# Mutating a nanobody against a bacterial CRISPR-associated protein

The target, a bacterial CRISPR-associated protein or one domain of it: MPKPHTLLCTIGTSLFHPNLSKLKDATRDPTLAALAQAYGLIDWQKVAELLHELEPTDRLCGAEINSVTDLLKQGFIERVHLHLLHSDTDDGQAIAKILQFYFKADGWQVTPHRVEGLRDDDPRAFRTHGLRNLAKIFGERVRETGAGFCAINATGGYKAQIAIAVLMGQALDIPVYYKHERFDAIIPFPPMPVALDFSIWQRASGMFMVLGKGEVVPWEQYREDWDERFETLINREEIDGND

The starting nanobody: DVQLVESGGGLVQAGGSLRLSCAASGFTFSKKAMYWGRQAPGKGREWVSGILGSGSTTAYASSVKGRFTISRDNAKNTLYLQMNNLKPEDTALYYCVKRTRISLDDPDELSDLDYWGQGTQVTVSS

Computed backbone of the complex, before any changes:
Amino acid sequence: MPKPHTLLCTIGTSLFHPNLSKLKDATRDPTLAALAQAYGLIDWQKVAELLHELEPTDRLCGAEINSVTDLLKQGFIERVHLHLLHSDTDDGQAIAKILQFYFKADGWQVTPHRVEGLRDDDPRAFRTHGLRNLAKIFGERVRETGAGFCAINATGGYKAQIAIAVLMGQALDIPVYYKHERFDAIIPFPPMPVALDFSIWQRASGMFMVLGKGEVVPWEQYREDWDERFETLINREEIDGND
Amino acid sequence: DVQLVESGGGLVQAGGSLRLSCAASGFTFSKKAMYWGRQAPGKGREWVSGILGSGSTTAYASSVKGRFTISRDNAKNTLYLQMNNLKPEDTALYYCVKRTRISLDDPDELSDLDYWGQGTQVTVSS
């Protein structure tokens, strides 16, 4: 069986917060001092170069570098193509740029994706627009490459992204991986033998909007109901349990 | 495997000089920061000096700053510590160190989990 060679990686903020943003000029360590300076000068290429001075398992490198390194080391994936799915924020774009420099130097082909709406300044819009766009990117990249060659690394990002990643992994029939920070271990979420029907996902997103009691309602007016129904998507009793 | 082999220690009178060497193998030496640590009799391990992989940035403990000079030769995979104006309190087992992780609570402290060589003894007589 061929290993997945295309990894769809969600990007969080741990590289900046707490890691790089908490480095201080008073540190004596030459690598940390240089990192603090490069971070302050917004020299993202230099930050990536300096991160290579650290072991890739060092927590200072952040969850994304730690988890990708462990996935390679444990033989879950091959090093070919890395998709970086980052938040729609300045920090998200900066972190993705650093990771792009880092992983390209490590032999990966790297493609960053800004996930429109994936930001936390409007939690309801985030859960509907941001997470929907995240799922769309997952679907497009898997269709482009083929499900047999793809895996999702859901270690980085907001908690709701993990749920979406797991749901998409089931729907697309691809493995999802998560590195547990406290146990320092990769946790696989393989597709279940009783896989979620992808049509449930389509019905939840489309049918709630269209078939909601025979009325056509602007999406904005049902944003709260969408978030609630989205979060209960795993519980299928409302969609298929009565039919 | 990471291997770090120190040499150049010995007995020297106060005010004297020694140059320590560390031969490194098992990793890409030129891309990794390297460190000197030491352990005096009855004391814990102490960070002494560090240097970036490129050699462009160095740092020293306050007790040795101005007297010790860390350097590296990346072509020879060798780390050096030039120790001048040695004092009896510099008496210690000196270690070449490669870090494995950094604690954000104590970012300047070397760890027992880092890679440490066998050490080379430096004894400074009064």
């Amino acid at each position: 069986m061929p290993k997945p060679h295309t990894l769809l990686c969600t990007i969080g903020t741990s590289l900046f917060h707490p890691n790089l943003s908490k480095l201080k000029d008073a540190t004596r360590d030459p690598t940390l001092a240089a990192l603090a300076q490069a971070y302050g000068l917004i020299d993202w290429q230099k930050v990536a170069e300096l991160l290579h001075e650290l072991e890739p398992t060092d927590r200072l490198c952040g969850a994304e570098i730690n988890s990708v390194t462990d996935l390679l080391k444990q033989g879950f994936i091959e090093r070919v193509h890395l998709h970086l799915l980052h938040s729609d924020t300045d920090d998200g774009q900066a972190i993705a740029k650093i990771l792009q420099f880092y992983f390209k130097a490590d032999g990966w082909q790297v493609t960053p994706h800004r996930v429109e709406g994936l930001r936390d300044d409007d939690p309801r819009a985030f859960r509907t627009h941001g997470l929907r766009n995240l799922a769309k990117i997952f679907g497009e990249r898997v269709r482009e490459t083929g499900a047999g060659f793809c895996a999702i690394n859901a270690t980085g990002g907001y908690k709701a992204q993990i749920a979406i990643a797991v749901l998409m992994g089931q729907a697309l029939d691809i493995p999802v991986y998560y590195k547990h920070e406290r146990f320092d271990a990769i946790i696989p979420f393989p597709p279940m033998p009783v896989a979620l029907d992808f049509s449930i996902w389509q019905r939840a997103s489309g049918m709630f909007m269209v078939l909601g009691k025979g009325e056509v309602v602007p999406w904005e007016q049902y944003r709260e109901d969408w978030d609630e129904r989205f979060e209960t998507l795993i519980n299928r009793e409302e969609i298929d349990g009565n039919d | 495997d990471v291997q770090l082999v120190e040499s150049g220690g010995g007995l020297v009178q106060a005010g004297g000089s020694l140059r320590l060497s560390c031969a490194a193998s098992g990793f890409t030496f030129s891309k990794k920061a390297m460190y000197w640590g030491r352990q005096a009799p009855g004391k814990g391990r102490e960070w002494v000096s560090g240097i970036l992989g490129s050699g462009s940035t160095t740092a020293y403990a306050s007790s040795v700053k101005g007297r010790f000079t860390i350097s590296r030769d990346n072509a020879k995979n060798t780390l050096y510590l030039q120790m001048n104006n040695l004092k009896p309190e510099d008496t210690a087992l000196y270690y070449c160190v490669k870090r494995t992780r950094i604690s954000l609570d104590d970012p300047d402290e070397l760890s027992d989990l880092d890679y440490w060589g066998q050490g080379t003894q430096v004894t400074v007589s009064s």

The site combines helices and loops, with charged target residues such as Arg28, Asp29, Glu53 and Glu55 around nonpolar Pro30 and Leu32. All three of the nanobody's binding loops, CDR1 to CDR3, reach it. Numbering runs sequentially along each chain and follows no antibody scheme.

Every structure and effect on binding here is computed, not measured. Each step mutates the parent, the best design so far, and is carried forward only if predicted binding improves.

## Aspartate 108 to tyrosine

Asp108 in CDR3 rests against target Thr27 and Arg28, forms a salt bridge with Arg28, and hydrogen-bonds to the backbone of Arg28 and Asp29. What happens to binding with tyrosine here?

Predicted binding falls sharply, and no reliable pose emerges. A bulky, neutral ring probably cannot replace a small acid gripping this target loop.

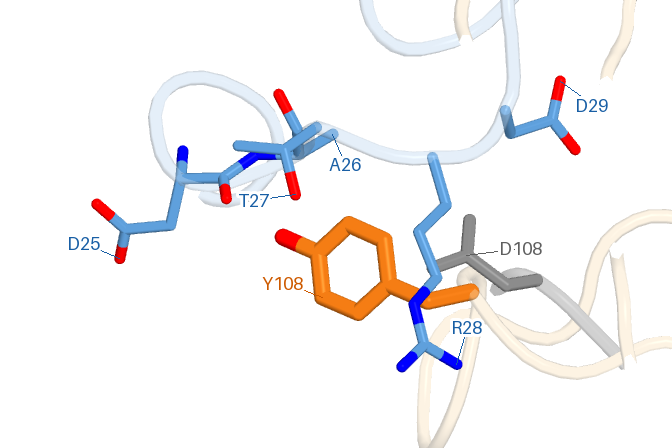
Aspartate 108 (gray) to tyrosine (orange), with target Thr27, Arg28 and Asp29 (blue). These views use one predicted model apiece and draw its polar contacts as dashes; the text follows the consensus of the predictions, so the two can differ.

## Leucine 113 to serine

Leu113 in CDR3 makes no lasting contact with the target. What would you expect from serine?

Expect roughly unchanged binding. Serine does not engage the target either, which may explain why only packing details elsewhere change. The parent keeps leucine.

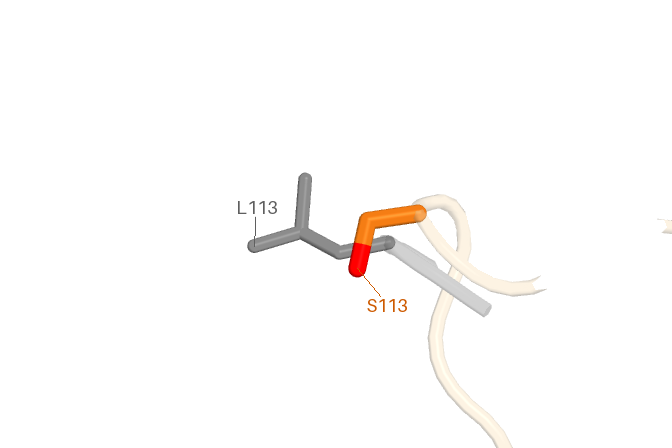
Leucine 113 to serine, with no target residue near enough to show.

## Lysine 32 to asparagine

Lys32 in CDR1 hydrogen-bonds to the backbone of target His52 and Leu54, lies against Glu53 and pairs with Glu55. Does the asparagine variant lose affinity?

Yes, predicted affinity drops. Asn32 only grazes target Glu53 and Glu55, apparently lacking the reach and charge this spot needs.

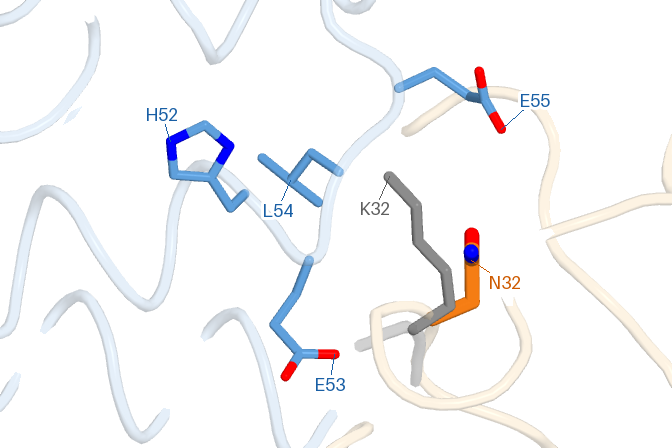
Lysine 32 to asparagine, beside target His52 through Glu55.

## Lysine 98 to asparagine and threonine 100 to tyrosine

In CDR3, Lys98 forms a salt bridge with target Glu55, while Thr100 skims Glu55 and Asp58. What happens to binding when both mutate?

It is predicted to go down steeply, leaving no dependable pose. Losing the charge pair is a plausible cause, but tyrosine's bulk could also contribute.

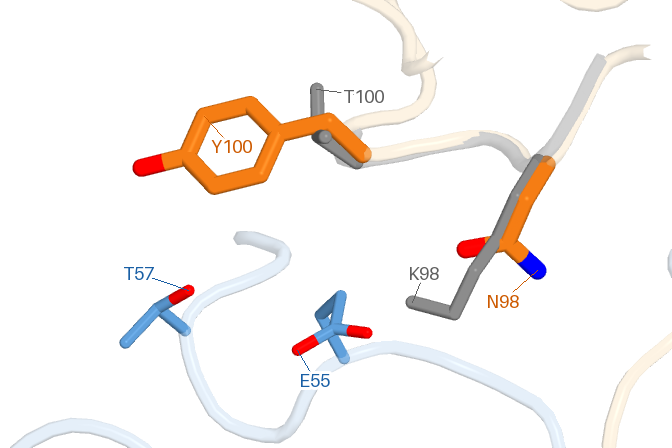
Lysine 98 to asparagine and threonine 100 to tyrosine, with target Glu55 and Thr57.

## Alanine 33 to arginine

The binder's Ala33, in CDR1, hydrogen-bonds through its backbone to target Glu53. What would you expect with arginine in its place?

Expect weaker binding. Arg33 keeps that bond, adds one to the backbone of target Glu53, and touches Thr31 and Leu54. However, binder Asp108 loses its bond to the target's Arg28 backbone, so fitting the long side chain may disturb the wider interface.

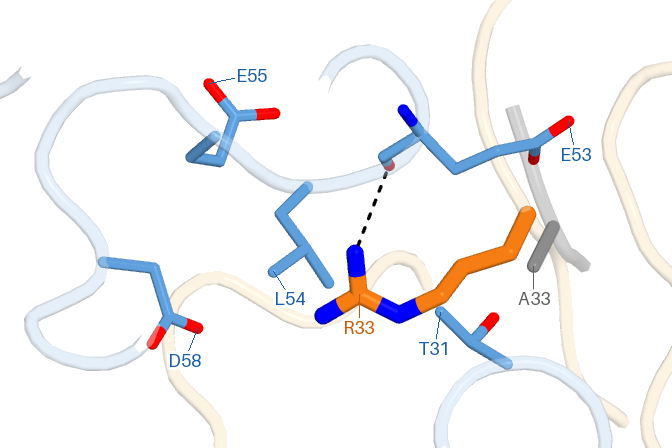
Alanine 33 to arginine, among target Thr31, Glu53 and Leu54.

## Proline 107 to leucine

Pro107 in CDR3 only brushes target Thr27, Asp29 and Leu32. Does the leucine variant lose affinity?

Yes, the predicted loss is large, and the pose becomes uncertain. Such light contacts do not explain this. Proline's rigid ring may shape the loop that positions binder Asp108.

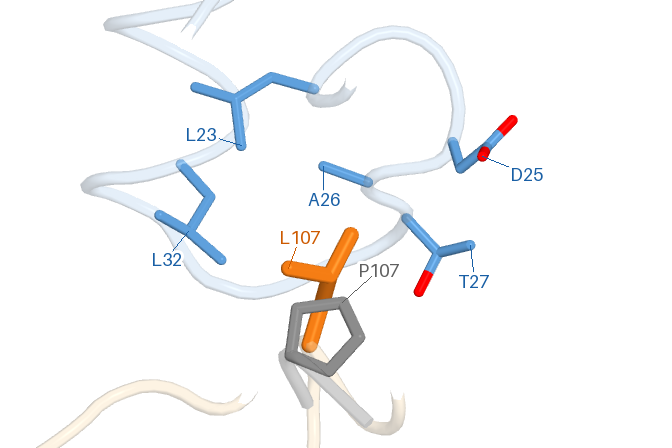
Proline 107 to leucine, near target Leu23, Thr27 and Leu32.

## Threonine 57 to glutamine and threonine 100 to leucine

Thr57 in CDR2 sits against target Pro30, and Thr100 in CDR3 skims target Glu55 and Asp58. What happens to binding in this double variant?

Predicted binding goes up, and both mutations enter the parent. Gln57 lightly meets target Pro30, Ala33 and Ala34, while Leu100 has the same faint contacts as threonine. The contacts neither explain the gain nor show which mutation supplies it.

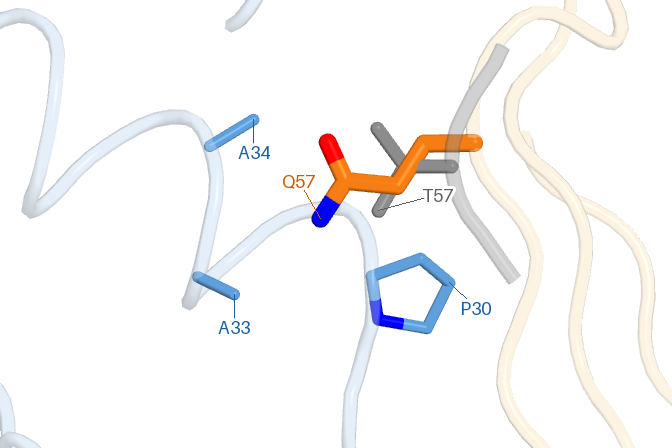
Threonine 57 to glutamine, beside target Pro30, Ala33 and Ala34.

## Leucine 52 to aspartate

Leu52 in CDR2 nestles against target Pro30, Thr31 and Glu53. What would you expect from aspartate?

Binding is expected to weaken. Asp52 puts a negative charge beside target Glu53, and binder Ala33 loses its backbone bond to that residue. Repulsion and lost nonpolar packing are the likely costs.

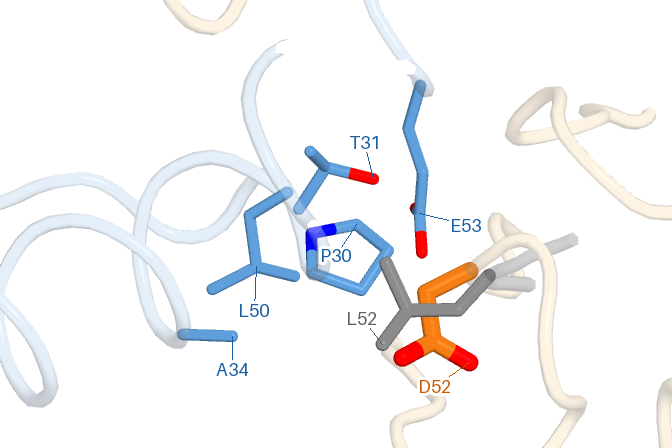
Leucine 52 to aspartate, with target Pro30, Thr31, Leu50 and Glu53.

## Glycine 53 to serine

Gly53 in CDR2 makes a backbone hydrogen bond to target Glu53. Does the serine variant lose affinity?

No, it gains predicted affinity, and Ser53 joins the parent. Serine keeps the backbone bond and adds a side-chain bond to the same glutamate, while binder Leu104 gains contact with target Pro18. The hydroxyl seems small enough to add one bond without displacing another.

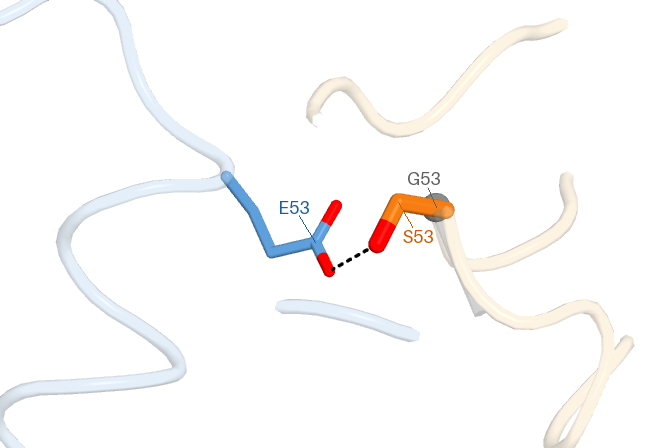
Glycine 53 to serine, facing target Glu53.

## Leucine 100 to threonine

Leu100 in CDR3 scarcely reaches target Glu55 and Asp58. What happens to binding when threonine returns?

It is predicted to go down. Local contacts stay faint, but binder Leu104 and Asp108 lose packing against target Pro18 and Thr27 respectively, while binder Ile102 gains target Leu54. This reversal shows that leucine helps in this parent, perhaps by influencing the shape of CDR3.

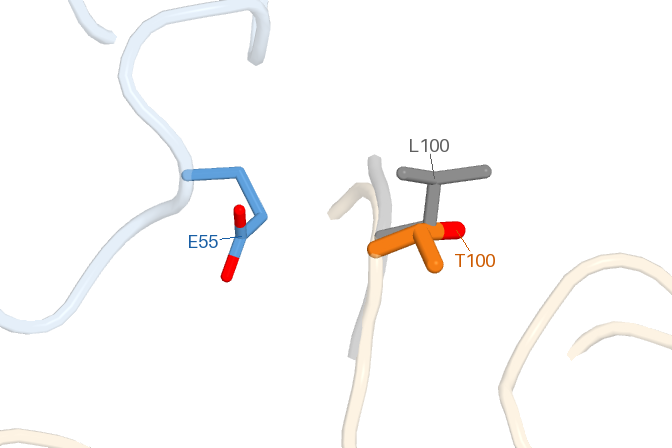
Leucine 100 to threonine, near target Glu55.

## Leucine 104 to tyrosine

Leu104 in CDR3 leans on target Pro18 and Asn19. What would you expect from tyrosine?

Expect weaker binding. Tyr104 touches target Asn19 and Arg59, hydrogen-bonding to the former and to the latter's backbone, but leaves Pro18. The new polar bonds may not repay the loss of leucine's nonpolar fit.

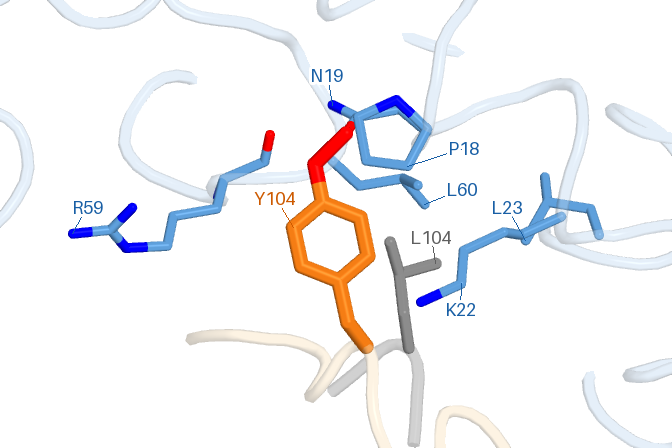
Leucine 104 to tyrosine, among target Pro18, Asn19 and Arg59.

## Serine 53 to asparagine

Ser53 in CDR2 holds target Glu53 through both backbone and side chain. Does the asparagine variant lose affinity?

Yes, predicted affinity falls greatly. Asn53 touches and hydrogen-bonds to the glutamate, but its backbone bond is gone, as is binder Leu104's contact with target Pro18. The larger side chain probably spoils the close approach.

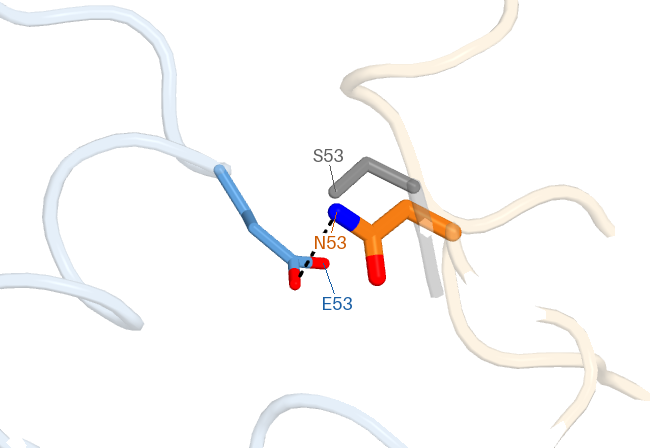
Serine 53 to asparagine, beside target Glu53.

## Glutamine 57 to phenylalanine

Gln57 in CDR2 makes glancing contact with target Pro30 and Ala34. What happens to binding with phenylalanine?

Predicted binding drops sharply. The ring lies against target Pro30 and Ala33, and packing grows elsewhere, although binder Leu104 leaves target Pro18. These contacts do not account for so large a loss.

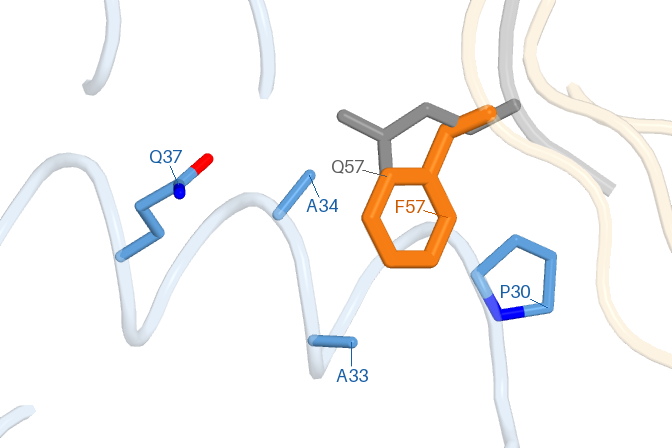
Glutamine 57 to phenylalanine, with target Pro30, Ala33, Ala34 and Gln37.

## Leucine 52 to serine and serine 53 to lysine

In CDR2, Leu52 covers target Pro30, Thr31 and Glu53, and Ser53 hydrogen-bonds to that glutamate. What would you expect from mutating both?

Expect much weaker binding. Ser52 hardly reaches leucine's partners, while Lys53 lies along target Glu53 and bonds to the His52 backbone. The pose shifts: binder Asp105 pairs with target Lys22, but binder Lys32 and Ala33 lose their hydrogen bonds. Either mutation, or both, may be unseating CDR1.

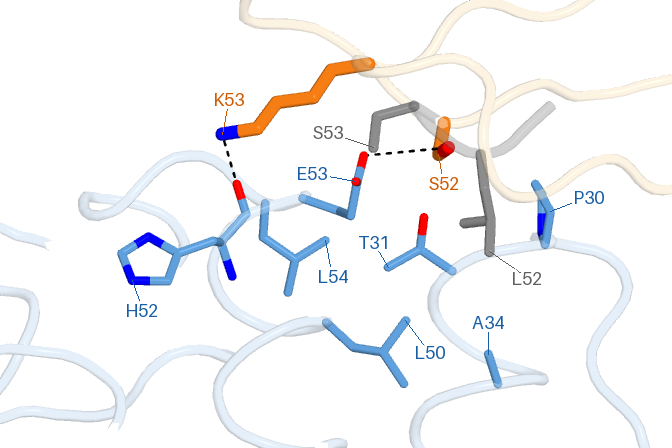
Leucine 52 to serine and serine 53 to lysine, with target Pro30, Thr31, His52 and Glu53.

## Serine 53 to alanine

The hydroxyl and backbone of binder Ser53 both bond to target Glu53. Does the alanine variant lose affinity?

Yes, a loss is predicted. Ala53 keeps the backbone bond and touches the glutamate, but has no hydroxyl to offer, and binder Ala33 loses its own bond there. This suggests that serine contributes more than small size.

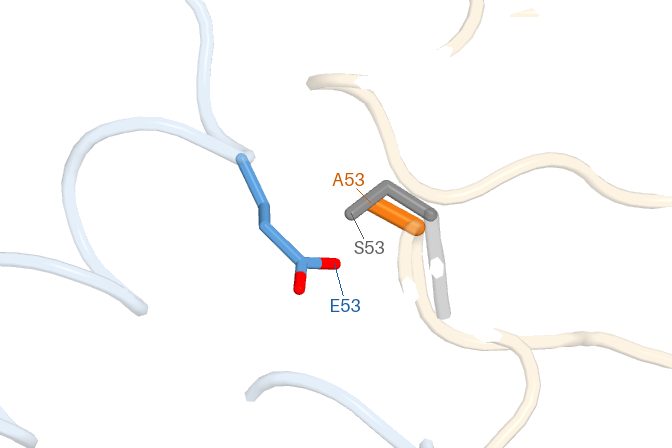
Serine 53 to alanine, next to target Glu53.

## Arginine 101 to isoleucine and aspartate 108 to asparagine

In CDR3, Arg101 forms a salt bridge with target Asp184. Binder Asp108 touches target Thr27 and Arg28 and bonds to the backbone of Arg28 and Asp29. What happens to binding when both mutate?

It goes down in the prediction. Ile101 merely grazes target Asp58, and Asn108 retains only packing against target Arg28. The lost bonds to the target backbone may be responsible, but the two mutations are not tested separately.

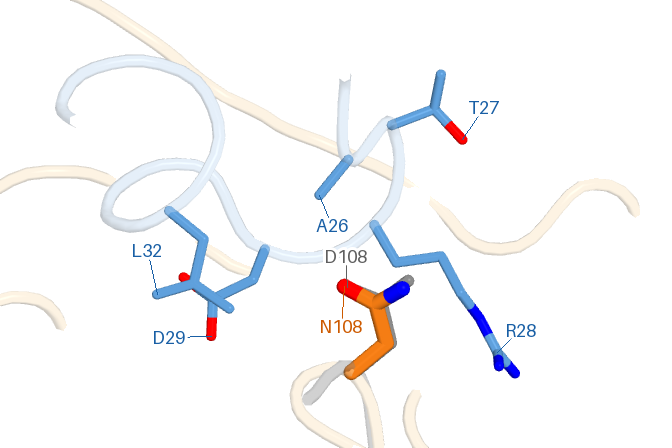
Aspartate 108 to asparagine, with target Thr27, Arg28 and Asp29.

## Arginine 101 to aspartate

The parent's Arg101 pairs with target Asp184. What would you expect from reversing its charge?

Expect stronger binding, so Asp101 is kept. It rests against target Arg59, forming a salt bridge and a hydrogen bond to its backbone. Binder Tyr35 also gains a bond to target Thr31, and binder Ile102 reaches target Leu60. These gains apparently outweigh both the lost pairing and the nearby negative charge of target Asp58.

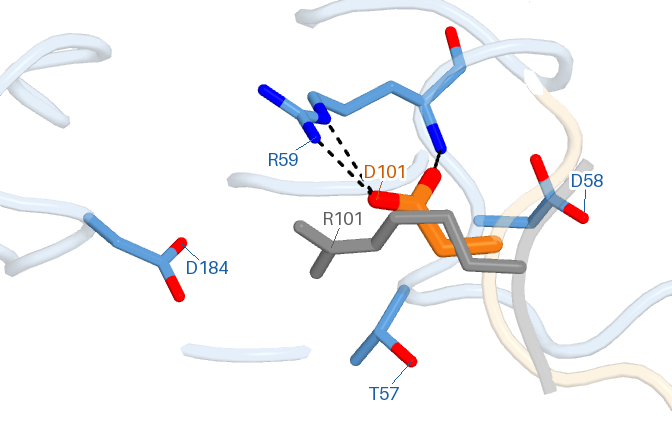
Arginine 101 to aspartate, with target Asp58, Arg59 and Asp184.

## The resulting nanobody

The best design overall: DVQLVESGGGLVQAGGSLRLSCAASGFTFSKKAMYWGRQAPGKGREWVSGILSSGSQTAYASSVKGRFTISRDNAKNTLYLQMNNLKPEDTALYYCVKRLDISLDDPDELSDLDYWGQGTQVTVSS

It carries glycine 53 to serine, threonine 57 to glutamine, threonine 100 to leucine and arginine 101 to aspartate. Its predicted binding is far better than that of the starting nanobody, and its interface is modelled with confidence.

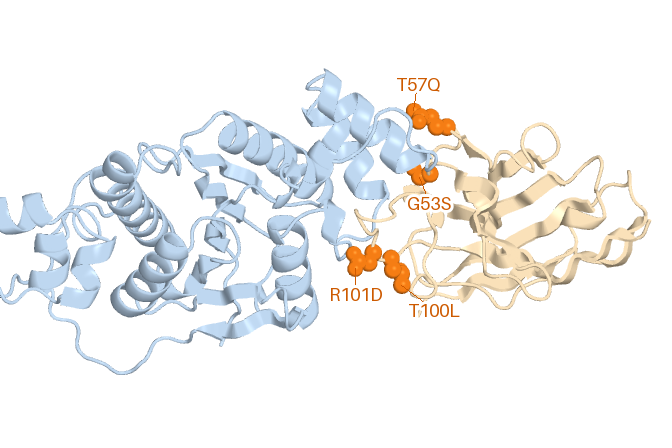
The final complex, with the target pale blue, the binder pale orange and the mutated side chains as orange spheres.

## What this target wants from a binder

The predictions favor charges matched to each patch. Binder Lys32 reaches the target backbone at His52 and Leu54, while binder Lys98 and Arg99 pair with target Glu55 and Asp29. Aspartates suit binder positions 101 and 108, facing target Arg59 and the backbone of Arg28 and Asp29.

Around target Glu53, they favor small binder residues that preserve backbone hydrogen bonds: alanine at 33 and serine, with its extra bond, at 53. Binder Leu52, Ile102 and Leu104 supply nonpolar packing, and Tyr35 and Trp47 add contacts, though these two, Arg99 and Ile102 are never varied. Binder Leu100 and Pro107 are preferred despite light contact, while the benefit of Gln57 over threonine remains unresolved.

The predictions argue against an acid at binder position 52, a short neutral replacement for Lys32, larger side chains at 33 and 53, and the aromatic rings tried at 57, 104 and 108. Extra contacts alone are a poor guide, so check what each mutation displaces as well as what it adds.